The target is ribosome-binding factor A from Gammaproteobacteria, a protein that helps the small ribosomal subunit mature. The site comprises two helical stretches and the loop that follows the first of them.

Target sequence: MPPKEFSRARRVADQLRRELAEMLLREVNDPRFAGVTLSEVEVSRDLSHAKVFVTLPADADVTATIKALNNASGYLRRGLAQRLHLRYLPQLRFKHDTALERAHRLSELIDRAVAEDERRGRGPGGRGDGREG

Starting antibody Fv: VH: DVQLQESGPSLVKPSQTLSLTCSVTGDSVTSDIWSWIRKFPGNRLEYMGYVNLQGYTGYNPSLKSRISITRDTSKNQYYLDLNSVTTEDTATYYCANTSGAYWGQGTLVTVSA VL: DIVLTQSPATLSVTPGNSVSLSCRASQSIDDVLHWYQQKSHESPRLLIKYATTRESGIPSRFSGSGSGTDFTLSINSVETEDFGMYFCQQPPLGFSTFGGGTKLEIK

In silico complex, binder last:
Amino acid sequence: MPPKEFSRARRVADQLRRELAEMLLREVNDPRFAGVTLSEVEVSRDLSHAKVFVTLPADADVTATIKALNNASGYLRRGLAQRLHLRYLPQLRFKHDTALERAHRLSELIDRAVAEDERRGRGPGGRGDGREG
Amino acid sequence: DVQLQESGPSLVKPSQTLSLTCSVTGDSVTSDIWSWIRKFPGNRLEYMGYVNLQGYTGYNPSLKSRISITRDTSKNQYYLDLNSVTTEDTATYYCANTSGAYWGQGTLVTVSA
Amino acid sequence: DIVLTQSPATLSVTPGNSVSLSCRASQSIDDVLHWYQQKSHESPRLLIKYATTRESGIPSRFSGSGSGTDFTLSINSVETEDFGMYFCQQPPLGFSTFGGGTKLEIK
């Protein structure tokens, strides 16, 4: 069973993903964001920040689009707060969802799972940092 | 070049529906986000609503019960219907793309008995 | 709802002088603000998009600044063809809103 704060962060991330995706599709009519698709949202444990991973059309200017999204992040966050009837939401940070970003998220997940196994009991094989390189 | 042209009646009676057409040339009506804007006597502009690339619409809350924006891809046109008009709906009506780069010339619609 | 308040309502200027027009948003809108000019019997003309980006074909004497809630359109060395109405615009979400306008007139 995940910790209470982890379950809350997951629930907020799911809400943000659904509502932000719909808002971008139906209500945010900025041509700079044409074709932007949400892939994943990660929310910090204290609910103060959210990473929003997006995919872009093949012909998009990636750097310019991500910059524009982040420059409008307060505007987008305020719209989400109104849709969710919440006074405050996490600060939004948009990132391009690349193969490298997916790999980093997988590596962090593996590191977390390994750390959790070591906290519960003895680490795998008892080998610490010895002989790594 | 993209060009927009409004057409429709210049006089509408109270309680009737105001119907306007925007004809788009130089681009497809499905390739941009299209808006209706009106200018009242006294130079106040009001954004009325849009139809986006996917055909979703959004309306000014003050008009939401009375307004409908639609499009016809075969004619390359989009439309404004405003129901139950009053003299307060007398204005110059513009079609425009949502970025503001292209505007029609505007059409004056007077609502009077 | 976002309210855009433009000031002053009327601004009288002698050609050759510089002016600044103000637009204030009731809540932060980051940089999502456009400026338009509208002369008598013409359609609005986009001048500045996203607070600071000049539209293609707009003279360099027009510039925009600001973010958040306070925005300024500056016209350096006003020319006779610059007289008319100026509007700011932003979408609150779902649709956009306009300011009440500033009339720029000859002094």
């Amino acid at each position: 069973m995940p910790p209470k704060e982890f379950s809350r962060a997951r629930r907020v991330a799911d809400q943000l993903r659904r509502e932000l995706a719909e808002m971008l599709l139906r209500e945010v009519n900025d041509p700079r964001f044409a074709g932007v698709t949400l892939s994943e949202v990660e929310v910090s444990r204290d609910l103060s920040h959210a990473k929003v991973f997006v995919t872009l059309p093949a012909d998009a200017d990636v750097t310019a689009t991500i910059k524009a999204l982040n420059n409008a992040s307060g505007y987008l966050r305020r719209g989400l707060a109104q849709r969710l009837h919440l006074r405050y939401l996490p600060q939004l940070r948009f990132k391009h969802d690349t193969a490298l970003e997916r790999a980093h998220r997988l590596s962090e997940l593996i590191d977390r799972a390994v750390a959790e196994d070591e906290r519960r009991g003895r680490g795998p094989g008892g080998r610490g940092d010895g002989r790594e390189g | 070049d993209v060009q927009l042209q409004e057409s429709g009646p210049s006089l509408v009676k109270p309680s009737q529906t105001l119907s306007l057409t925007c004809s788009v040339t130089g681009d497809s009506v499905t390739s941009d986000i299209w808006s209706w804007i009106r200018k009242f006597p006294g130079n106040r502009l009001e954004y009325m609503g849009y139809v986006n690339l996917q055909g979703y619409t959004g309306y000014n809350p003050s008009l939401k019960s009375r307004i409908s924006i639609t499009r016809d891809t075969s004619k390359n046109q989009y439309y404004l219907d405003l129901n139950s008009v009053t003299t307060e709906d007398t204005a110059t009506y513009y079609c425009a793309n949502t970025s503001g780069a292209y505007w029609g010339q505007g059409t004056l619609v007077t609502v009077s008995a | 709802d976002i309210v855009l308040t433009q000031s002053p309502a009327t601004l009288s200027v002698t050609p050759g002088n510089s002016v600044s027009l103000s637009c204030r948003a009731s809540q932060s809108i980051d940089d999502v603000l456009h400026w338009y000019q509208q002369k008598s019997h013409e359609s609005p003309r986009l001048l500045i998009k996203y607070a600071t980006t000049r539209e293609s074909g707009i003279p360099s004497r027009f510039s925009g600044s600001g973010s958040g809630t306070d925005f300024t359109l500056s016209i350096n060395s006003v020319e006779t063809e610059d007289f008319g109405m100026y509007f700011c615009q932003q979408p609150p979400l779902g649709f956009s809103t306009f300011g009440g306008g500033t009339k720029l007139e000859i002094k």

Every structure and binding effect here is computed, and none is measured. Numbering runs sequentially along each chain. Binder residues are labelled heavy or light, and each variant is compared with the working design, the best one so far.

The first variant combines light p.Asp31Thr and light p.Val32Ile, and predicted binding is essentially unchanged. Light Asp31 only grazes target Arg32 and Asn71, and threonine finds no lasting partner. The larger isoleucine keeps valine's contact with target Tyr75 and reaches target Ala72, but light Asp30 loses its hydrogen bond to the target Gly74 backbone. Gain and loss may cancel. The starting design stays.

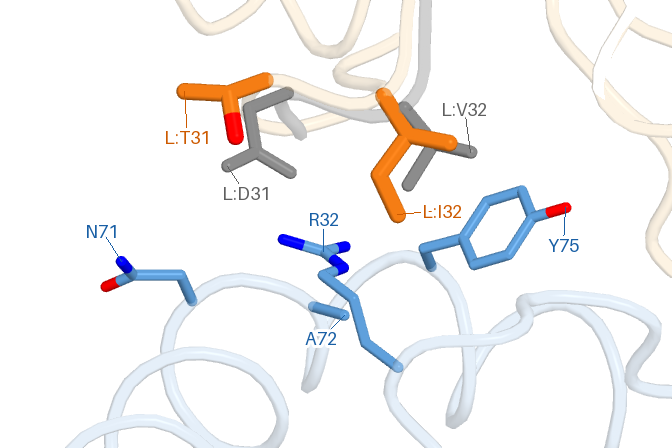
Light p.Asp31Thr and p.Val32Ile beside target Arg32, Asn71, Ala72 and Tyr75, with old side chains gray, new ones orange and target residues blue. In every panel, a dashed line is a polar contact in that particular model; only those that persist from model to model count as bonds in the text.

With heavy p.Asn52Met and heavy p.Gln54Val, the Fv is predicted to bind far worse. Heavy Asn52 hydrogen-bonds to the backbone of target Leu25, and heavy Gln54 rests against the same residue. The variant has no reliable placement on the target. Methionine cannot donate the amide's hydrogen bond and valine has less reach than glutamine, so either could be responsible.

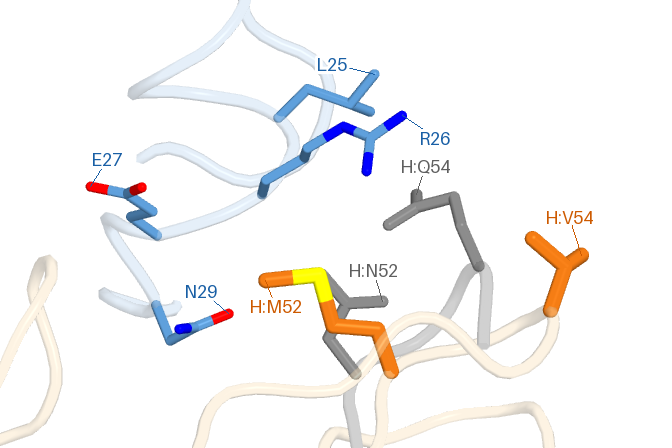
Heavy p.Asn52Met and p.Gln54Val, overlaid on the earlier pose near target Leu25, Arg26, Glu27 and Asn29.

Light p.Val32Ala and light p.Tyr50Ile together make predicted binding much weaker. Light Val32 lies against target Tyr75, while light Tyr50 hydrogen-bonds to target Asp30 and lies along it and target Arg32. The new contacts are too uncertain to read, but both side chains shrink and a hydroxyl disappears, plausibly loosening the hold on helix and loop alike.

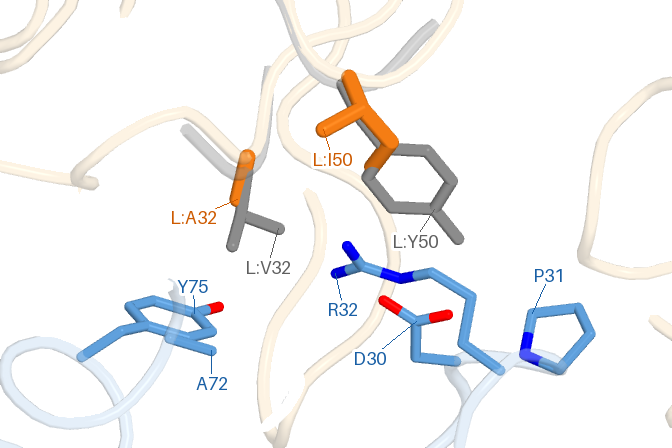
Light p.Val32Ala and p.Tyr50Ile with target Asp30, Pro31, Arg32, Ala72 and Tyr75.

A variant carrying light p.Pro91Phe and light p.Gly94Val is predicted to bind about as well as the working design. The backbone hydrogen bond from light Pro91 to target Tyr75 gives way to phenylalanine packing against target Asn29 and Pro31. Valine loses glycine's main-chain bond with target Glu27, and light Asp30 no longer packs against target Gly74. The new ring contacts may offset these losses. Neither replacement is kept.

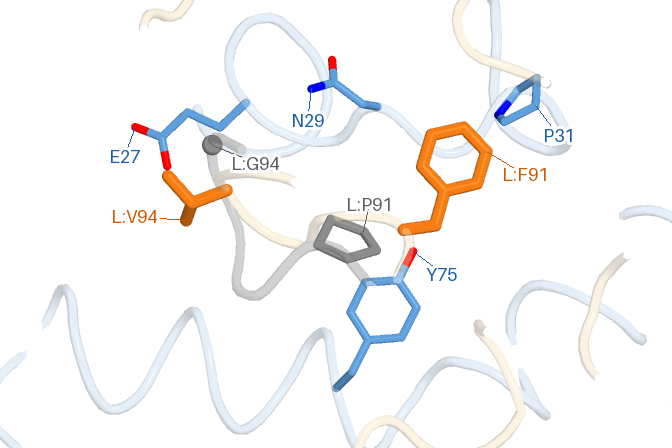
Light p.Pro91Phe and p.Gly94Val with target Glu27, Asn29, Pro31 and Tyr75.

For light p.Tyr50Phe with light p.Leu93Ala, predicted binding is far weaker. Phenylalanine lacks the hydroxyl that bonds to target Asp30, and alanine removes most of a side chain nestled among target Met23, Val28 and Tyr75. Uncovering that hydrophobic patch is probably costly, though no trustworthy complex emerges and the two effects cannot be separated.

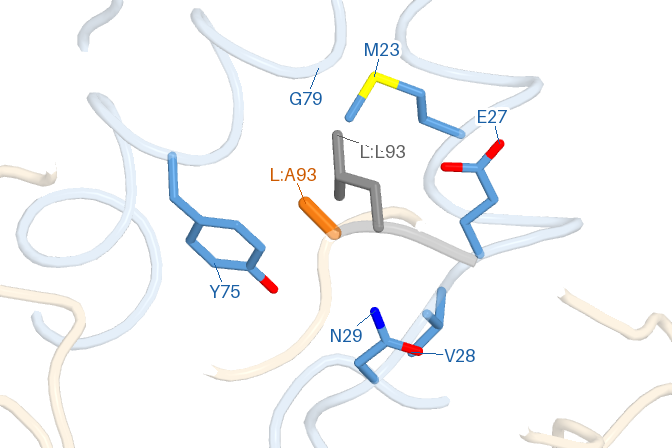
Light p.Leu93Ala among target Met23, Val28, Tyr75 and their neighbours.

With light p.Ile29Asp and light p.Pro92Phe, the Fv is predicted to bind better. Light residue 29 only brushes target Tyr75 and Arg78, before and after. Light Pro92 hardly meets the target, whereas phenylalanine lies across target Asn29, Asp30 and Pro31 and forms a main-chain hydrogen bond with that asparagine. Replacing proline frees a backbone amide and here adds a broad ring, which plausibly suits this loop, although the aspartate may also contribute. Both replacements enter the working design.

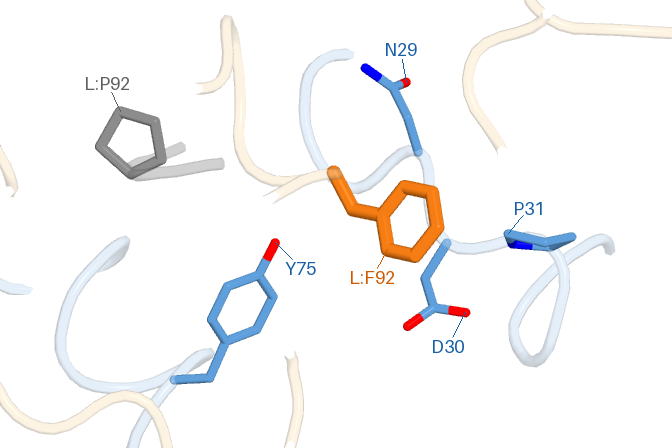
Light p.Pro92Phe by target Asn29, Asp30, Pro31 and Tyr75, with the old binder overlaid on the new pose.

Heavy p.Tyr50Leu and heavy p.Thr98Asp give much weaker predicted binding. Heavy Tyr50 hydrogen-bonds to the target Arg26 backbone and presses against target Asn29, which heavy Thr98 just skims. No dependable arrangement is found for the variant. Leucine cannot supply that bond, and aspartate may bring an unwelcome charge to a stretch containing target Glu27 and Asp30.

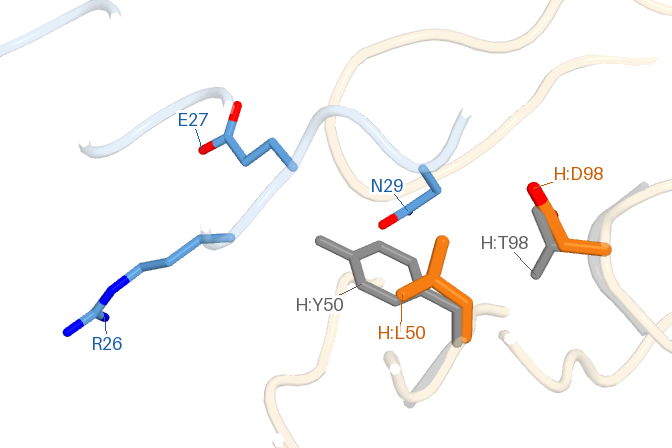
Heavy p.Tyr50Leu and p.Thr98Asp, overlaid on the earlier pose near target Arg26, Glu27 and Asn29.

Next come heavy p.Tyr56Phe and light p.Val32Ile, and predicted binding is stronger. The ring at heavy 56 still covers target Leu25 and Arg26, so its hydroxyl appears dispensable. Light residue 32 still meets target Tyr75, which gains a hydrogen bond from the light Phe92 backbone. A snugger nonpolar fit may explain the result. The same isoleucine brought no gain earlier, but in different company, so the credit remains unassigned. The working design takes both replacements.

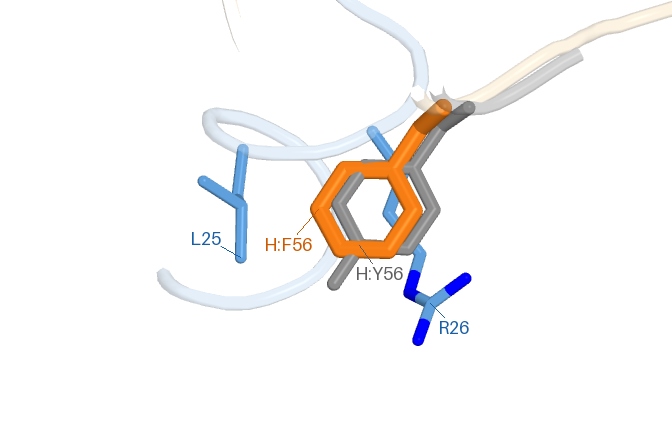
Heavy p.Tyr56Phe against target Leu25 and Arg26.

The variant with heavy p.Phe56Gln and light p.Leu93Gly is predicted to bind far worse. The Fv sits differently on the target: glutamine meets target Arg8, where the ring lay against target Leu25 and Arg26. Light Leu93 contacts target Tyr75 and Gly79, but glycine holds nothing consistently. Removing hydrophobic side chains from both helices probably undermines the original orientation.

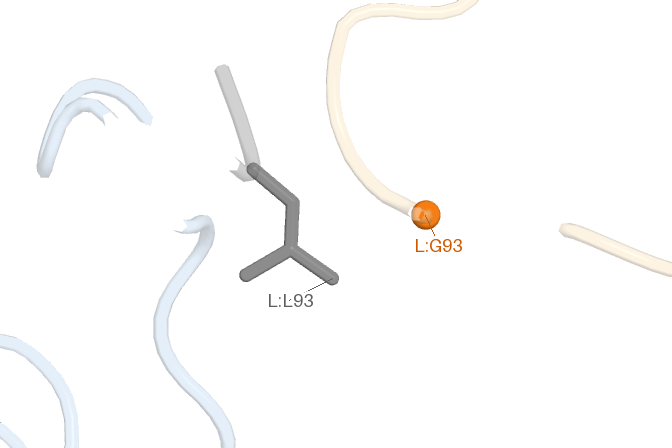
Light p.Leu93Gly, with the old binder overlaid on the new pose and no target residue near enough to draw.

Pairing heavy p.Tyr50Phe with light p.Asp29Ile leaves predicted binding much weaker. The ring stays on target Asn29 but loses its hydrogen bond to the target Arg26 backbone. The restored isoleucine has no stable contact, and light Asp30 loses its packing with target Ala72 and Gly74 and its bond to the latter. The starting design makes those contacts with light Ile29 present, so the missing hydroxyl is a reasonable suspect, though an unproven one.

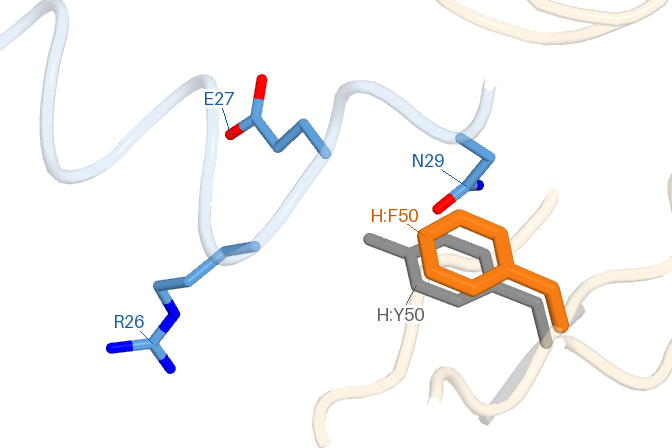
Heavy p.Tyr50Phe with target Arg26, Glu27 and Asn29.

Heavy p.Tyr50Trp and light p.Phe92Asn yield a variant predicted to bind far worse. It cannot be placed with confidence. Tryptophan is bulkier than tyrosine and lacks the hydroxyl that reaches target Arg26, while asparagine offers little to replace the ring spanning target Asn29 to Pro31. Both original residues touch target Asn29, so its surroundings may be doubly disturbed.

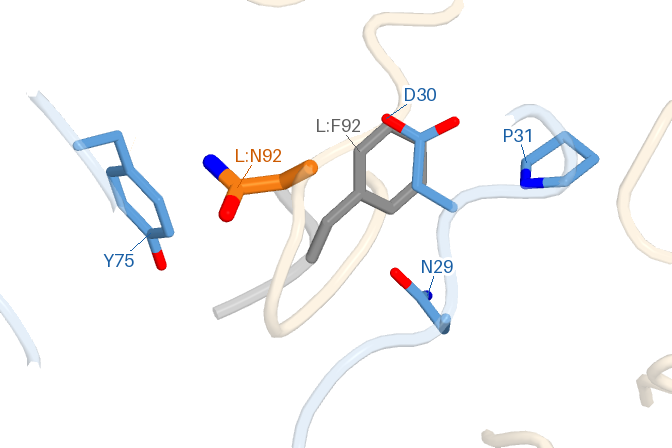
Light p.Phe92Asn with target Asn29, Asp30, Pro31 and Tyr75.

After light p.Ile32Thr and light p.Phe92Leu, predicted binding is far weaker. Threonine keeps contact with target Tyr75 and adds a hydrogen bond to it. Leucine also leans on that tyrosine, giving up phenylalanine's loop contacts and backbone bonds. Heavy Thr98 now packs against target Asn29, and light Leu93 against target Val28. These gains apparently cannot make up for the lost ring, the more polar light residue 32, or both.

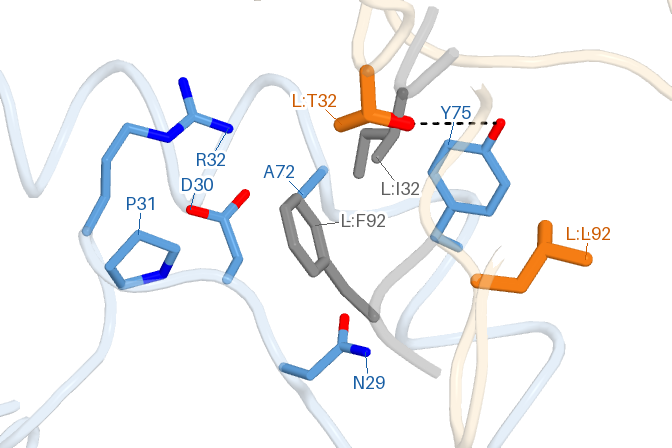
Light p.Ile32Thr and p.Phe92Leu with target Asn29 through Arg32, Ala72 and Tyr75.

With heavy p.Phe56Trp and light p.Phe92Arg, the Fv is predicted to bind much worse. Its position is unresolved, so the explanation rests on chemistry. Tryptophan may crowd target Leu25 and Arg26, where phenylalanine fits, and a flexible, charged arginine may substitute poorly for the flat ring against target Pro31 and its neighbours.

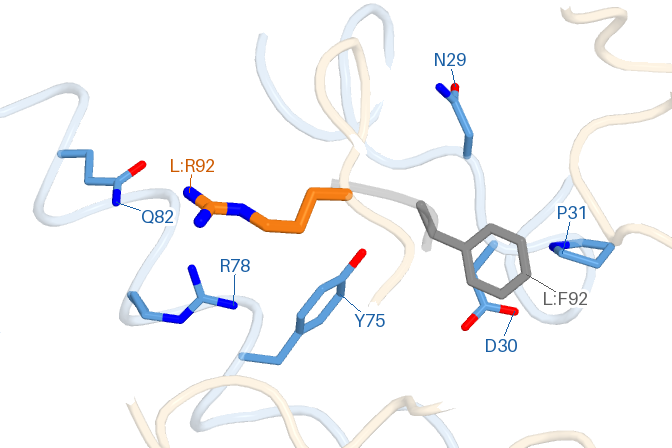
Light p.Phe92Arg, overlaid on the earlier pose near target Asn29 through Pro31, Tyr75, Arg78 and Gln82.

Heavy p.Thr98Ser with light p.Gly94Thr makes predicted binding weaker. Serine gains a hydrogen bond to the backbone of target Asn29, previously only grazed. However, light residue 94 loses its main-chain bond with target Glu27, and light Phe92 loses its bond to target Tyr75. Threonine and the earlier valine both forfeit the bond to that glutamate, suggesting that branched side chains disfavor the backbone shape it requires.

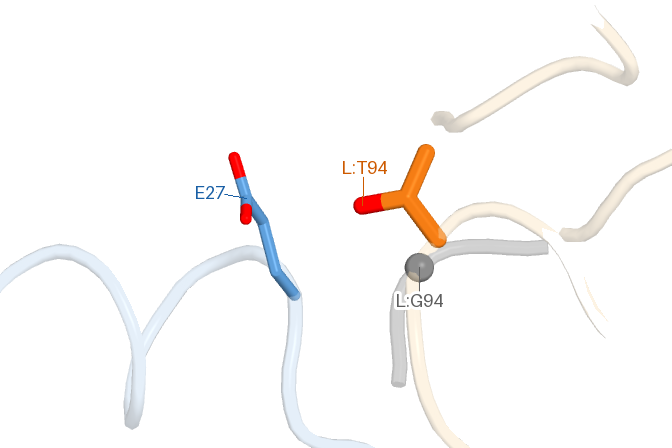
Light p.Gly94Thr beside target Glu27.

Light p.Asp30Glu and light p.Gly94Asp produce a variant predicted to bind far worse. Light Asp30 fits against target Asn71, Ala72, Gly74 and Tyr75, hydrogen-bonding to the backbone of the last two. The variant gives no credible geometry. Glutamate keeps the charge but may overshoot those backbone groups, and aspartate at light 94 may repel target Glu27.

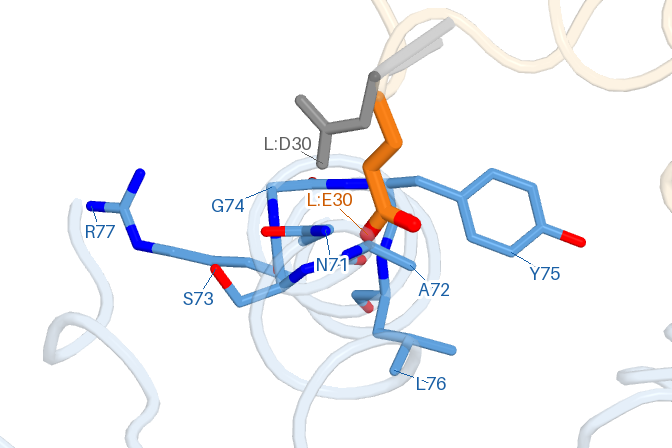
Light p.Asp30Glu, overlaid on the earlier pose along target Asn71 through Arg77.

For heavy p.Tyr50Arg with light p.Leu93Asp, predicted binding is much weaker. The replacements put charges where tyrosine engages target Arg26 and Asn29 and where leucine rests on target Tyr75 and Gly79. No new contacts can be assigned reliably, but lost packing and the cost of burying charged groups are likely causes.

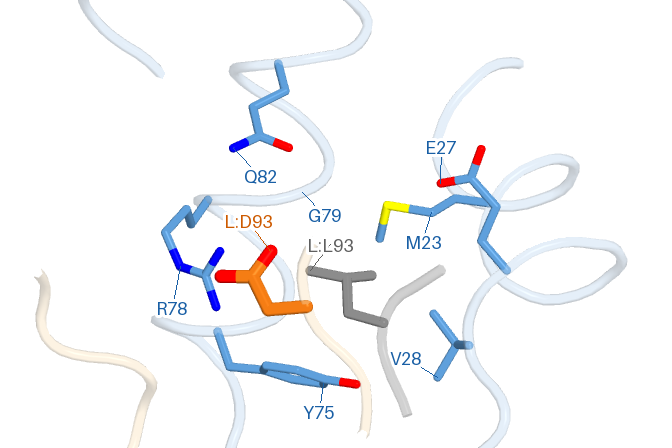
Light p.Leu93Asp, overlaid on the earlier pose near target Met23, Val28, Tyr75, Arg78 and Gly79.

The best design overall carries heavy p.Tyr56Phe with light p.Ile29Asp, p.Val32Ile and p.Pro92Phe. It is predicted to bind far better than the start, with moderate confidence in the modelled interface.

Final sequence: VH: DVQLQESGPSLVKPSQTLSLTCSVTGDSVTSDIWSWIRKFPGNRLEYMGYVNLQGFTGYNPSLKSRISITRDTSKNQYYLDLNSVTTEDTATYYCANTSGAYWGQGTLVTVSA VL: DIVLTQSPATLSVTPGNSVSLSCRASQSDDDILHWYQQKSHESPRLLIKYATTRESGIPSRFSGSGSGTDFTLSINSVETEDFGMYFCQQPFLGFSTFGGGTKLEIK

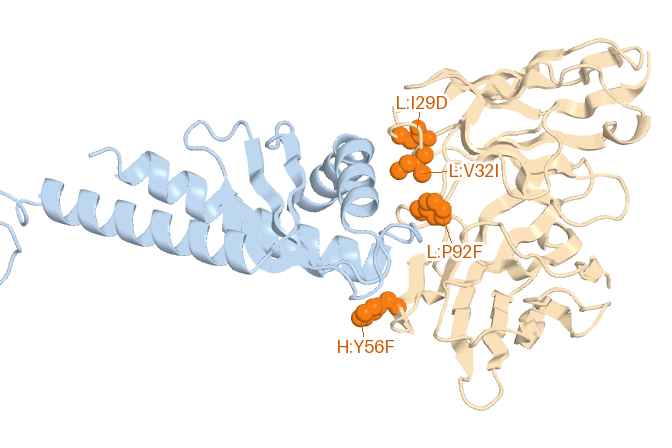
The whole final complex, with the target pale blue, the binder pale orange and side chains that differ from the start as orange spheres.

The predictions favor a binder that grips the target's Asn29 loop and both adjoining helical surfaces, though paired replacements make each single preference an inference. On the loop, they favor phenylalanine at light 92 over target Asn29 to Pro31, and tyrosines at heavy 50 and light 50, whose hydroxyls reach the target Arg26 backbone and target Asp30 respectively. Around target Tyr75, they favor nonpolar light Ile32 and Leu93, with the short light Asp30 bonding to the helix backbone. Light Asp29 accompanies these without a clear contact role. Near target Leu25, they favor heavy Phe56 beside heavy Asn52 and Gln54, while glycine at light 94 preserves the backbone bond to target Glu27. The changes to avoid, by these predictions, are shrinking or charging light Leu93, exchanging either tyrosine at position 50, and trading the ring at light 92 for an aliphatic, polar or charged side chain.